# Recognizing a PepSY-like protein from Parabacteroides with a minibinder

This site asks one small protein to satisfy two kinds of chemistry. A largely hydrophobic helix offers leucine, isoleucine and phenylalanine side chains, while nearby strands and loops mix nonpolar spots with charged and polar groups. The target is a putative beta-lactamase-inhibitor-like PepSY-like domain-containing protein from Parabacteroides, possibly shown as a single domain.

Target sequence: MRKNTEWILILLFAIIAQNALANGPSTLESQKKFPSACRMFILKHFPETEIAHIELENGFFQSKCYHVILTNGIDIHFRQSNGKWIQIKGKPGTIPEKIFPDHLIKYLEDFYPATRIVIATKEENRYRIKLNDETELAFDCYGNPAKDNF

Starting binder: SDRRVFRFGEGDALIVIVDQISPGRYLLIIIEREGDRETRQYFLINENARRQIIALLEAAEAAQ

The 64-residue binder has four strands and a helix. All structures and binding effects here come from computation, not experiment. Each mutant is built on, and compared with, the working design, which it replaces only if predicted to bind better.

## L44K and A49E

This pair is predicted to diminish binding. In the binder's fourth strand, Leu44 rests against target His53 and Ile69, while Ala49, in the binder's helix, meets target Asn19. The mutant cannot be placed with confidence. Charges may be hard to accommodate at these contacts, but either change could be responsible.

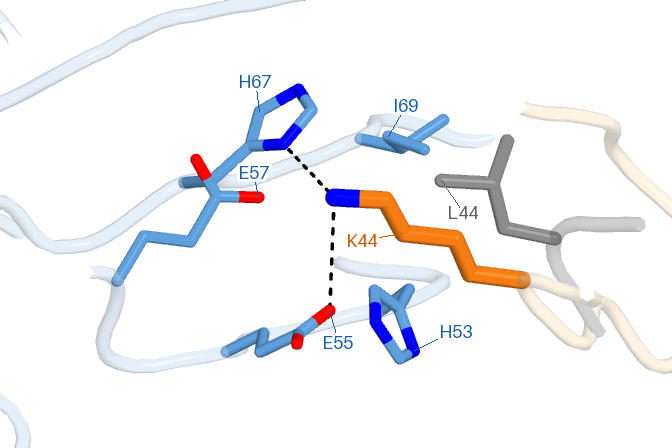
L44K near target His53, His67 and Ile69, with the old side chain gray, the new one orange and target residues blue. Only one of the repeated predictions is pictured each time, with dashes for its possible hydrogen bonds; some don't hold up in repeat predictions, and the text doesn't count them.

## L28I

The L28I change is predicted to be neutral. Leu28, in the binder's third strand, touches target Ile16, and isoleucine keeps that contact while also reaching target Leu12. This hydrophobic patch seems to accept either isomer.

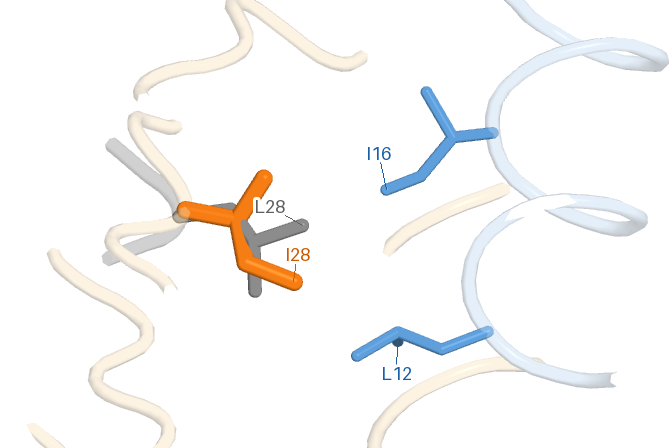
L28I beside target Leu12 and Ile16.

## Y42S

Y42S leaves predicted binding about the same. From the fourth strand, Tyr42 hydrogen-bonds to target Glu50 and lies against Ala52 and Thr71. Serine instead hydrogen-bonds to target His53 and the backbones of Ser26 and Ala52, which may offset the loss of the ring.

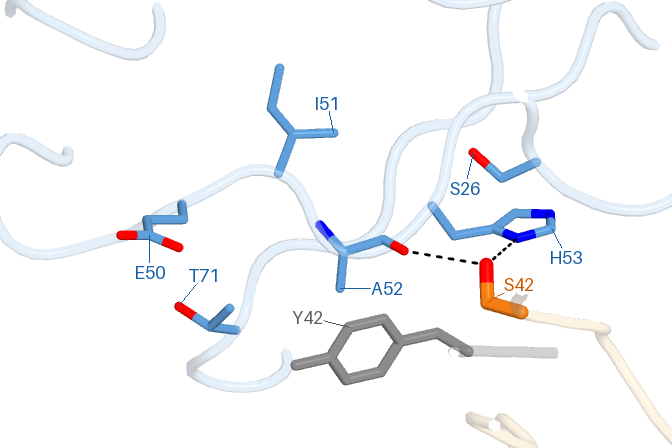
Y42S among target Ser26, Glu50, Ala52, His53 and Thr71.

## E10P and A60N

Together these changes are predicted to be neutral. Proline brings a binder loop, previously without a lasting contact, against target Met1. In the binder's helix, Asn60 meets target Ile8 as alanine does, although Leu56 loses target Ile15.

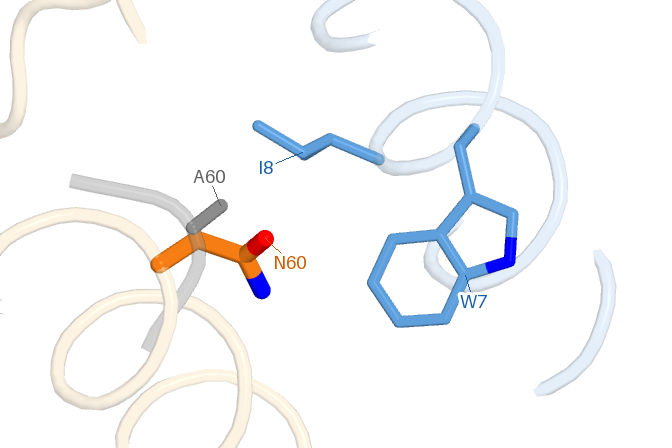
A60N next to target Trp7 and Ile8.

## I29T

I29T is predicted to boost binding, and it enters the working design. Neither isoleucine nor threonine at this third-strand position touches the target consistently, so contacts do not explain the gain. Threonine keeps the β-branching that suits a strand while adding polarity, and any benefit may be indirect.

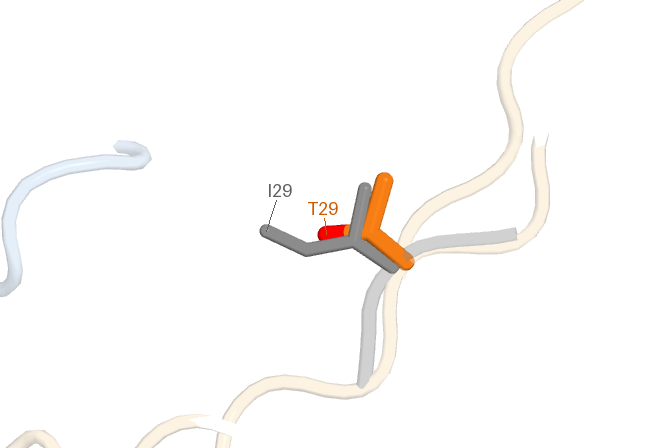
I29T, with no target residue close enough to draw.

## L44H and L57Q

The combination is predicted to be deleterious. Binder His44 hydrogen-bonds to target Asn23 and His53 but gives up leucine's contact with Ile69. In the binder's helix, Gln57 loses leucine's faint touch on target Ile8 and Leu12.

The binder also shifts: its Arg25 trades a salt bridge with target Asp75 for one with Glu55, and its Tyr42 releases target Glu50. The new polar bonds apparently fail to compensate.

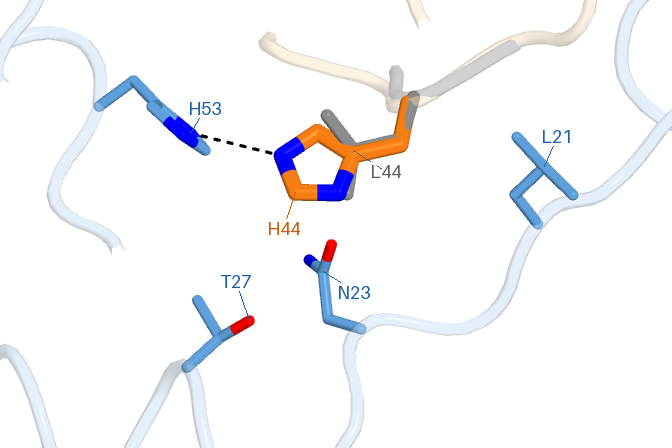
L44H near target Leu21, Asn23, Thr27 and His53, with the old binder laid onto the new pose.

## G11D

For G11D, the predicted effect is neutral. This binder loop has no persistent target contact through either glycine or aspartate, which probably explains why the added charge is tolerated.

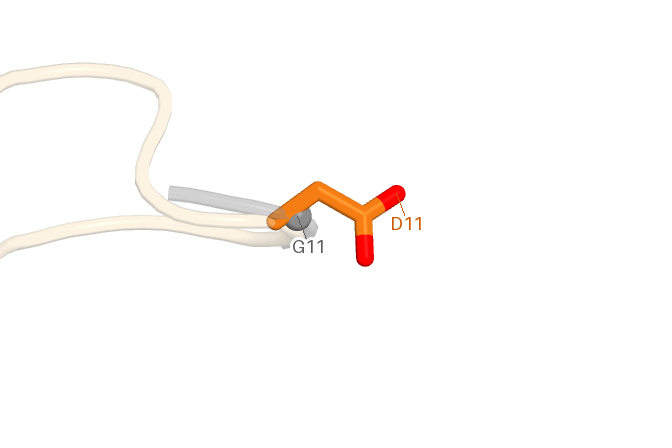
G11D, with no target residue within drawing range.

## L27Y and L56Y

These changes are predicted to diminish binding sharply. Leu27, in the binder's third strand, contacts target Thr71, and Leu56, in its helix, fits against target Leu11, Leu12 and Ile15. No reliable pose emerges with the tyrosines. Their rigid rings may crowd the interface, though the two effects cannot be separated.

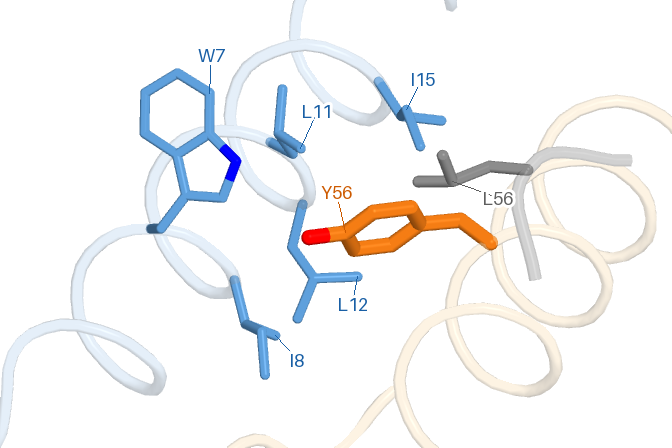
L56Y by target Trp7, Ile8, Leu11, Leu12 and Ile15.

## A49F

Predicted binding is essentially unchanged by A49F. Where alanine in the binder's helix touches only target Asn19, phenylalanine also covers Ile15 and Gln18. Binder Tyr42 meanwhile loses target Glu50 and Ala52, so gains and losses may cancel.

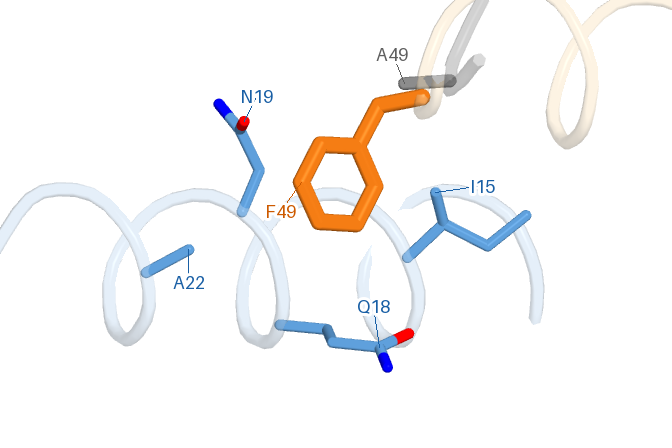
A49F alongside target Ile15, Gln18, Asn19 and Ala22.

## F8Y and L44F

This mutant is predicted to diminish binding. Tyr8, in the binder's first strand, preserves phenylalanine's contact with target Ile8. Binder Phe44 keeps target Ile69 and makes a backbone hydrogen bond to Asn23, but no longer lies against His53. A flat ring may fit here less well than leucine, although F8Y could also contribute.

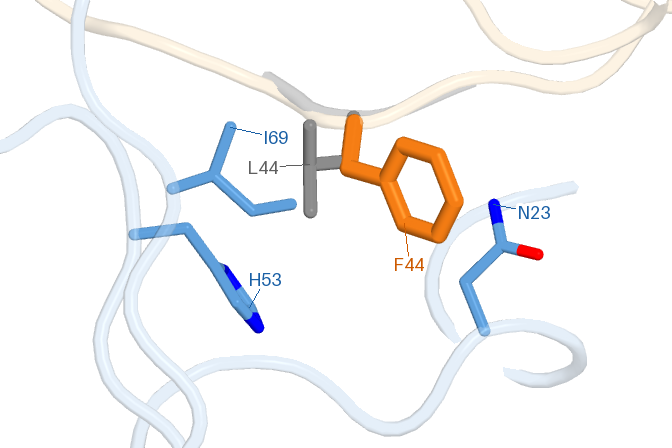
L44F with target Asn23, His53 and Ile69.

## I21D

On its own, I21D is predicted to be strongly deleterious. Ile21, in the binder's second strand, sits against target Gly73, and with aspartate the complex has no dependable arrangement. Glycine leaves its backbone open to close packing, and a short carboxylate there would probably lose water without finding a good partner.

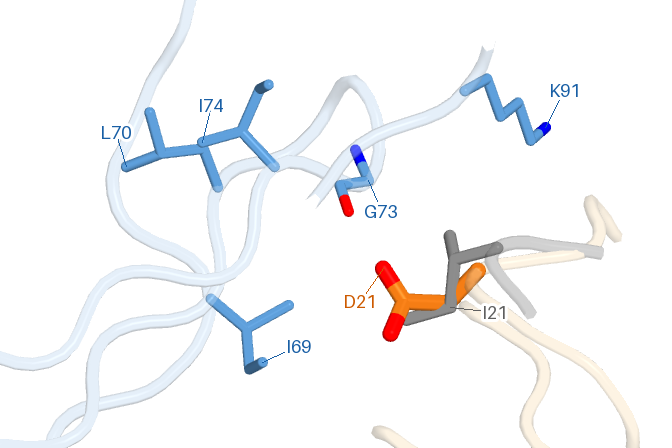
I21D near target Ile69, Gly73 and Lys91, with the mutant laid onto the earlier design's pose.

## R40K

R40K is predicted to be beneficial and is carried forward with I29T. Arg40, in the binder's fourth strand, has no stable target contact, whereas lysine just reaches target Glu50. Binder Arg25 also gains a contact with target Ile69. Charge attraction may help, but both residues are positive and so light a contact explains the gain only partly.

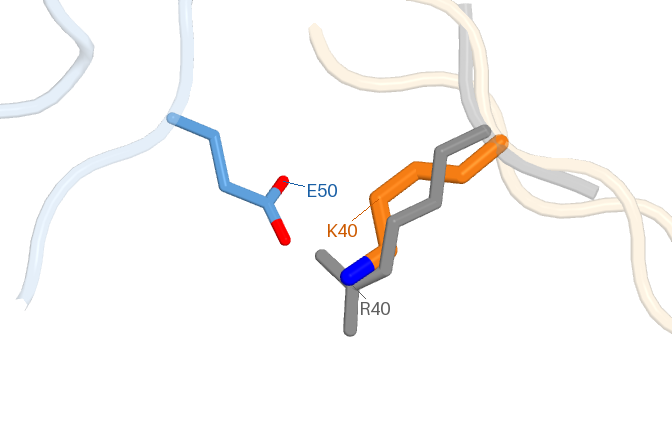
R40K and target Glu50.

## N48L

The prediction for N48L is neutral. Asn48, in the binder's helix, hydrogen-bonds to target Asn19, while leucine forms no regular contact. The bond seems dispensable, perhaps because water can satisfy the same amide.

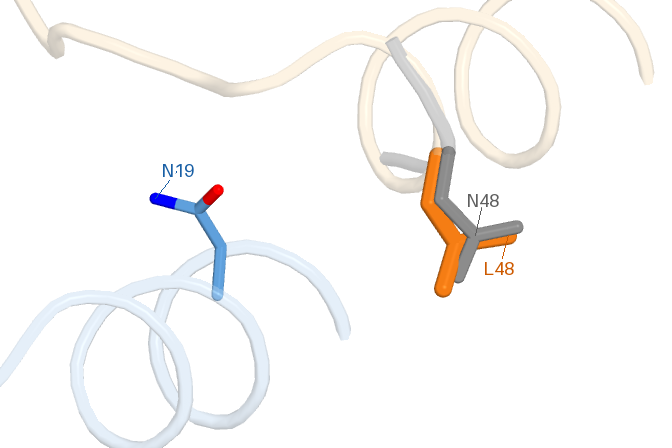
N48L near target Asn19.

## I21Q and F43Y

Predicted binding diminishes with this pair. Binder Gln21 only grazes target Ile69, Leu70, Thr71 and Gly73, replacing isoleucine's firm contact with the glycine. Tyr43, in the fourth strand, retains phenylalanine's packing against target Phe13 and Ile16. As with aspartate, polarity at binder position 21 is a plausible cause, but the added hydroxyl at 43 cannot be excluded.

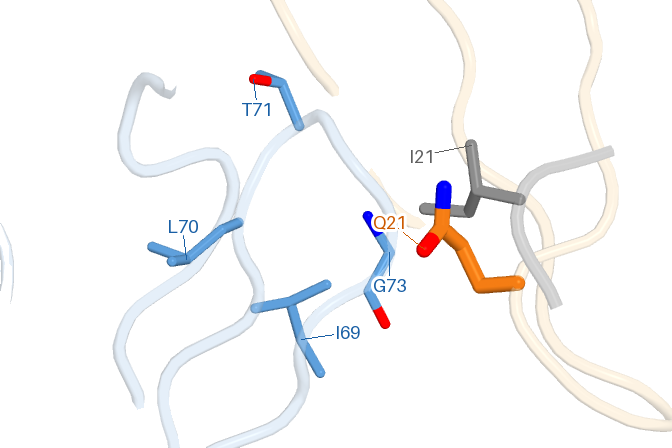
I21Q beside target Ile69, Leu70, Thr71 and Gly73.

## L14Y

L14Y is predicted to be neutral. Leu14, in the binder's second strand, spans target Thr5, Ile8 and Leu9, and tyrosine gives up Ile8. Binder Phe8 picks up target Thr5 and Leu9, and binder Ile30 replaces Val16 against target Leu12. Packing appears to be redistributed with little net gain.

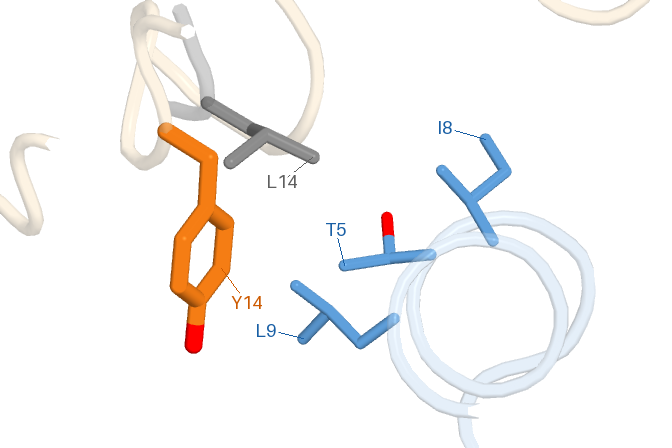
L14Y against target Thr5, Ile8 and Leu9.

## A60G

A60G makes no appreciable difference to predicted binding. Removing the methyl group near the end of the binder's helix leaves only a slight touch on target Ile8, while binder Ile30 gains target Leu12. With asparagine also tolerated, position 60 looks permissive.

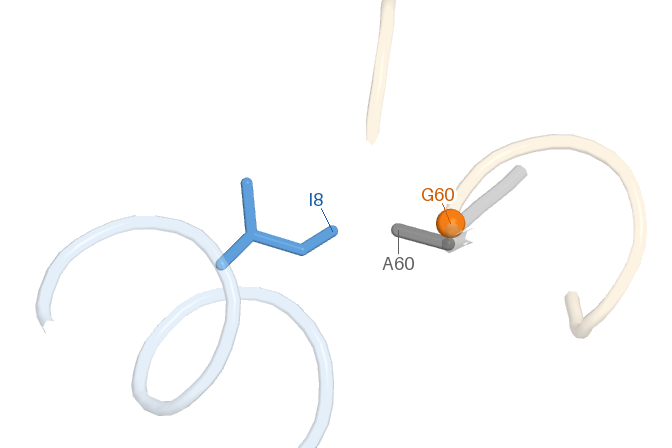
A60G next to target Ile8.

## L44Y

This single change is predicted to be deleterious. Tyrosine contacts target His53 and Ile69 just as leucine does, and a salt bridge forms between binder Asp19 and target Lys91. However, binder Arg25 loses target Ile69 and Asp75, and binder Tyr42 loses its hydrogen bond to target Glu50. The larger ring may keep its own contacts at its neighbors' expense.

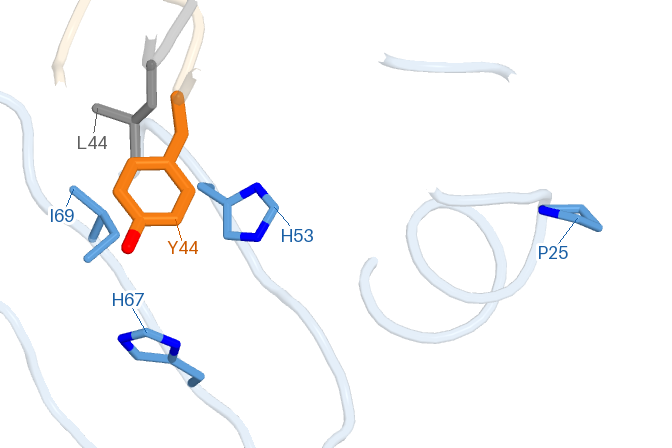
L44Y among target Pro25, His53, His67 and Ile69.

## Q20E and L56M

Jointly, these changes are predicted to boost binding, and both join the working design. Glu20, in the binder's second strand, only brushes target Lys91, as glutamine does, but now offers an opposite charge. Binder Met56 keeps target Leu11 and Leu12 and exchanges Ile15 for Ile8, while binder Ile30 gains target Leu12. Electrostatics and methionine's flexibility could each help, and neither can be credited alone.

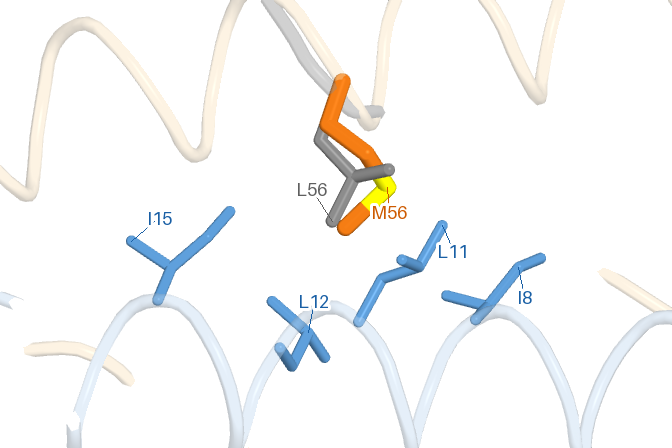
L56M against target Ile8, Leu11, Leu12 and Ile15.

## The resulting design

The best design combines Q20E, I29T, R40K and L56M. Its predicted binding is far better than that of the starting binder, and its interface is modelled with confidence. In this complex, binder Lys40 forms a salt bridge with target Glu50.

Final sequence: SDRRVFRFGEGDALIVIVDEISPGRYLLTIIEREGDRETKQYFLINENARRQIIAMLEAAEAAQ

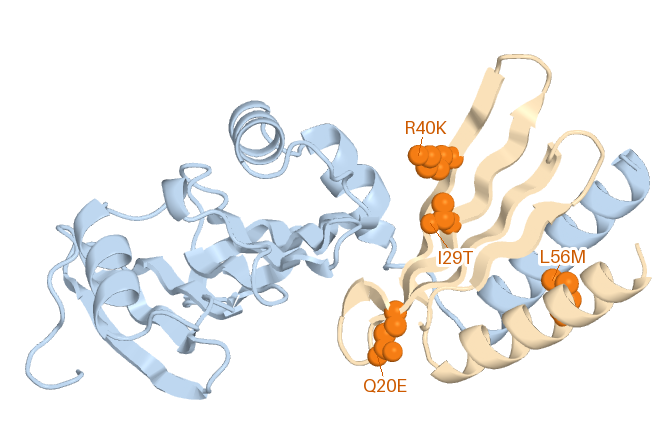
The whole final complex, with the target pale blue, the binder pale orange and side chains that differ from the start as orange spheres.

## What the target asks of a binder

The predictions favor broad nonpolar coverage of the target's helix from Ile8 to Ile16, supplied by binder Phe8, Leu14, Val16, Leu28, Ile30, Phe43, Ile53 and Met56. Some of this packing is adaptable, since isoleucine at 28 and tyrosine at 14 are tolerated.

The target's strands appear more selective. They favor aliphatic binder residues, Ile21 over target Gly73 and Leu44 against target His53 and Ile69. Around these, binder Arg25 pairs with target Asp75, and binder Lys40 and Tyr42 engage target Glu50, though serine can serve at 42. The predictions also favor binder Thr29, for reasons the contacts leave open, and Glu20 together with Met56.

They disfavor aspartate at binder position 21, tyrosine at 44, and tyrosines at 27 and 56 together. Glutamine at 21 and lysine, histidine or phenylalanine at 44 also warrant caution, although each appears only alongside another change. Binder positions 11, 48 and 60 offer more freedom.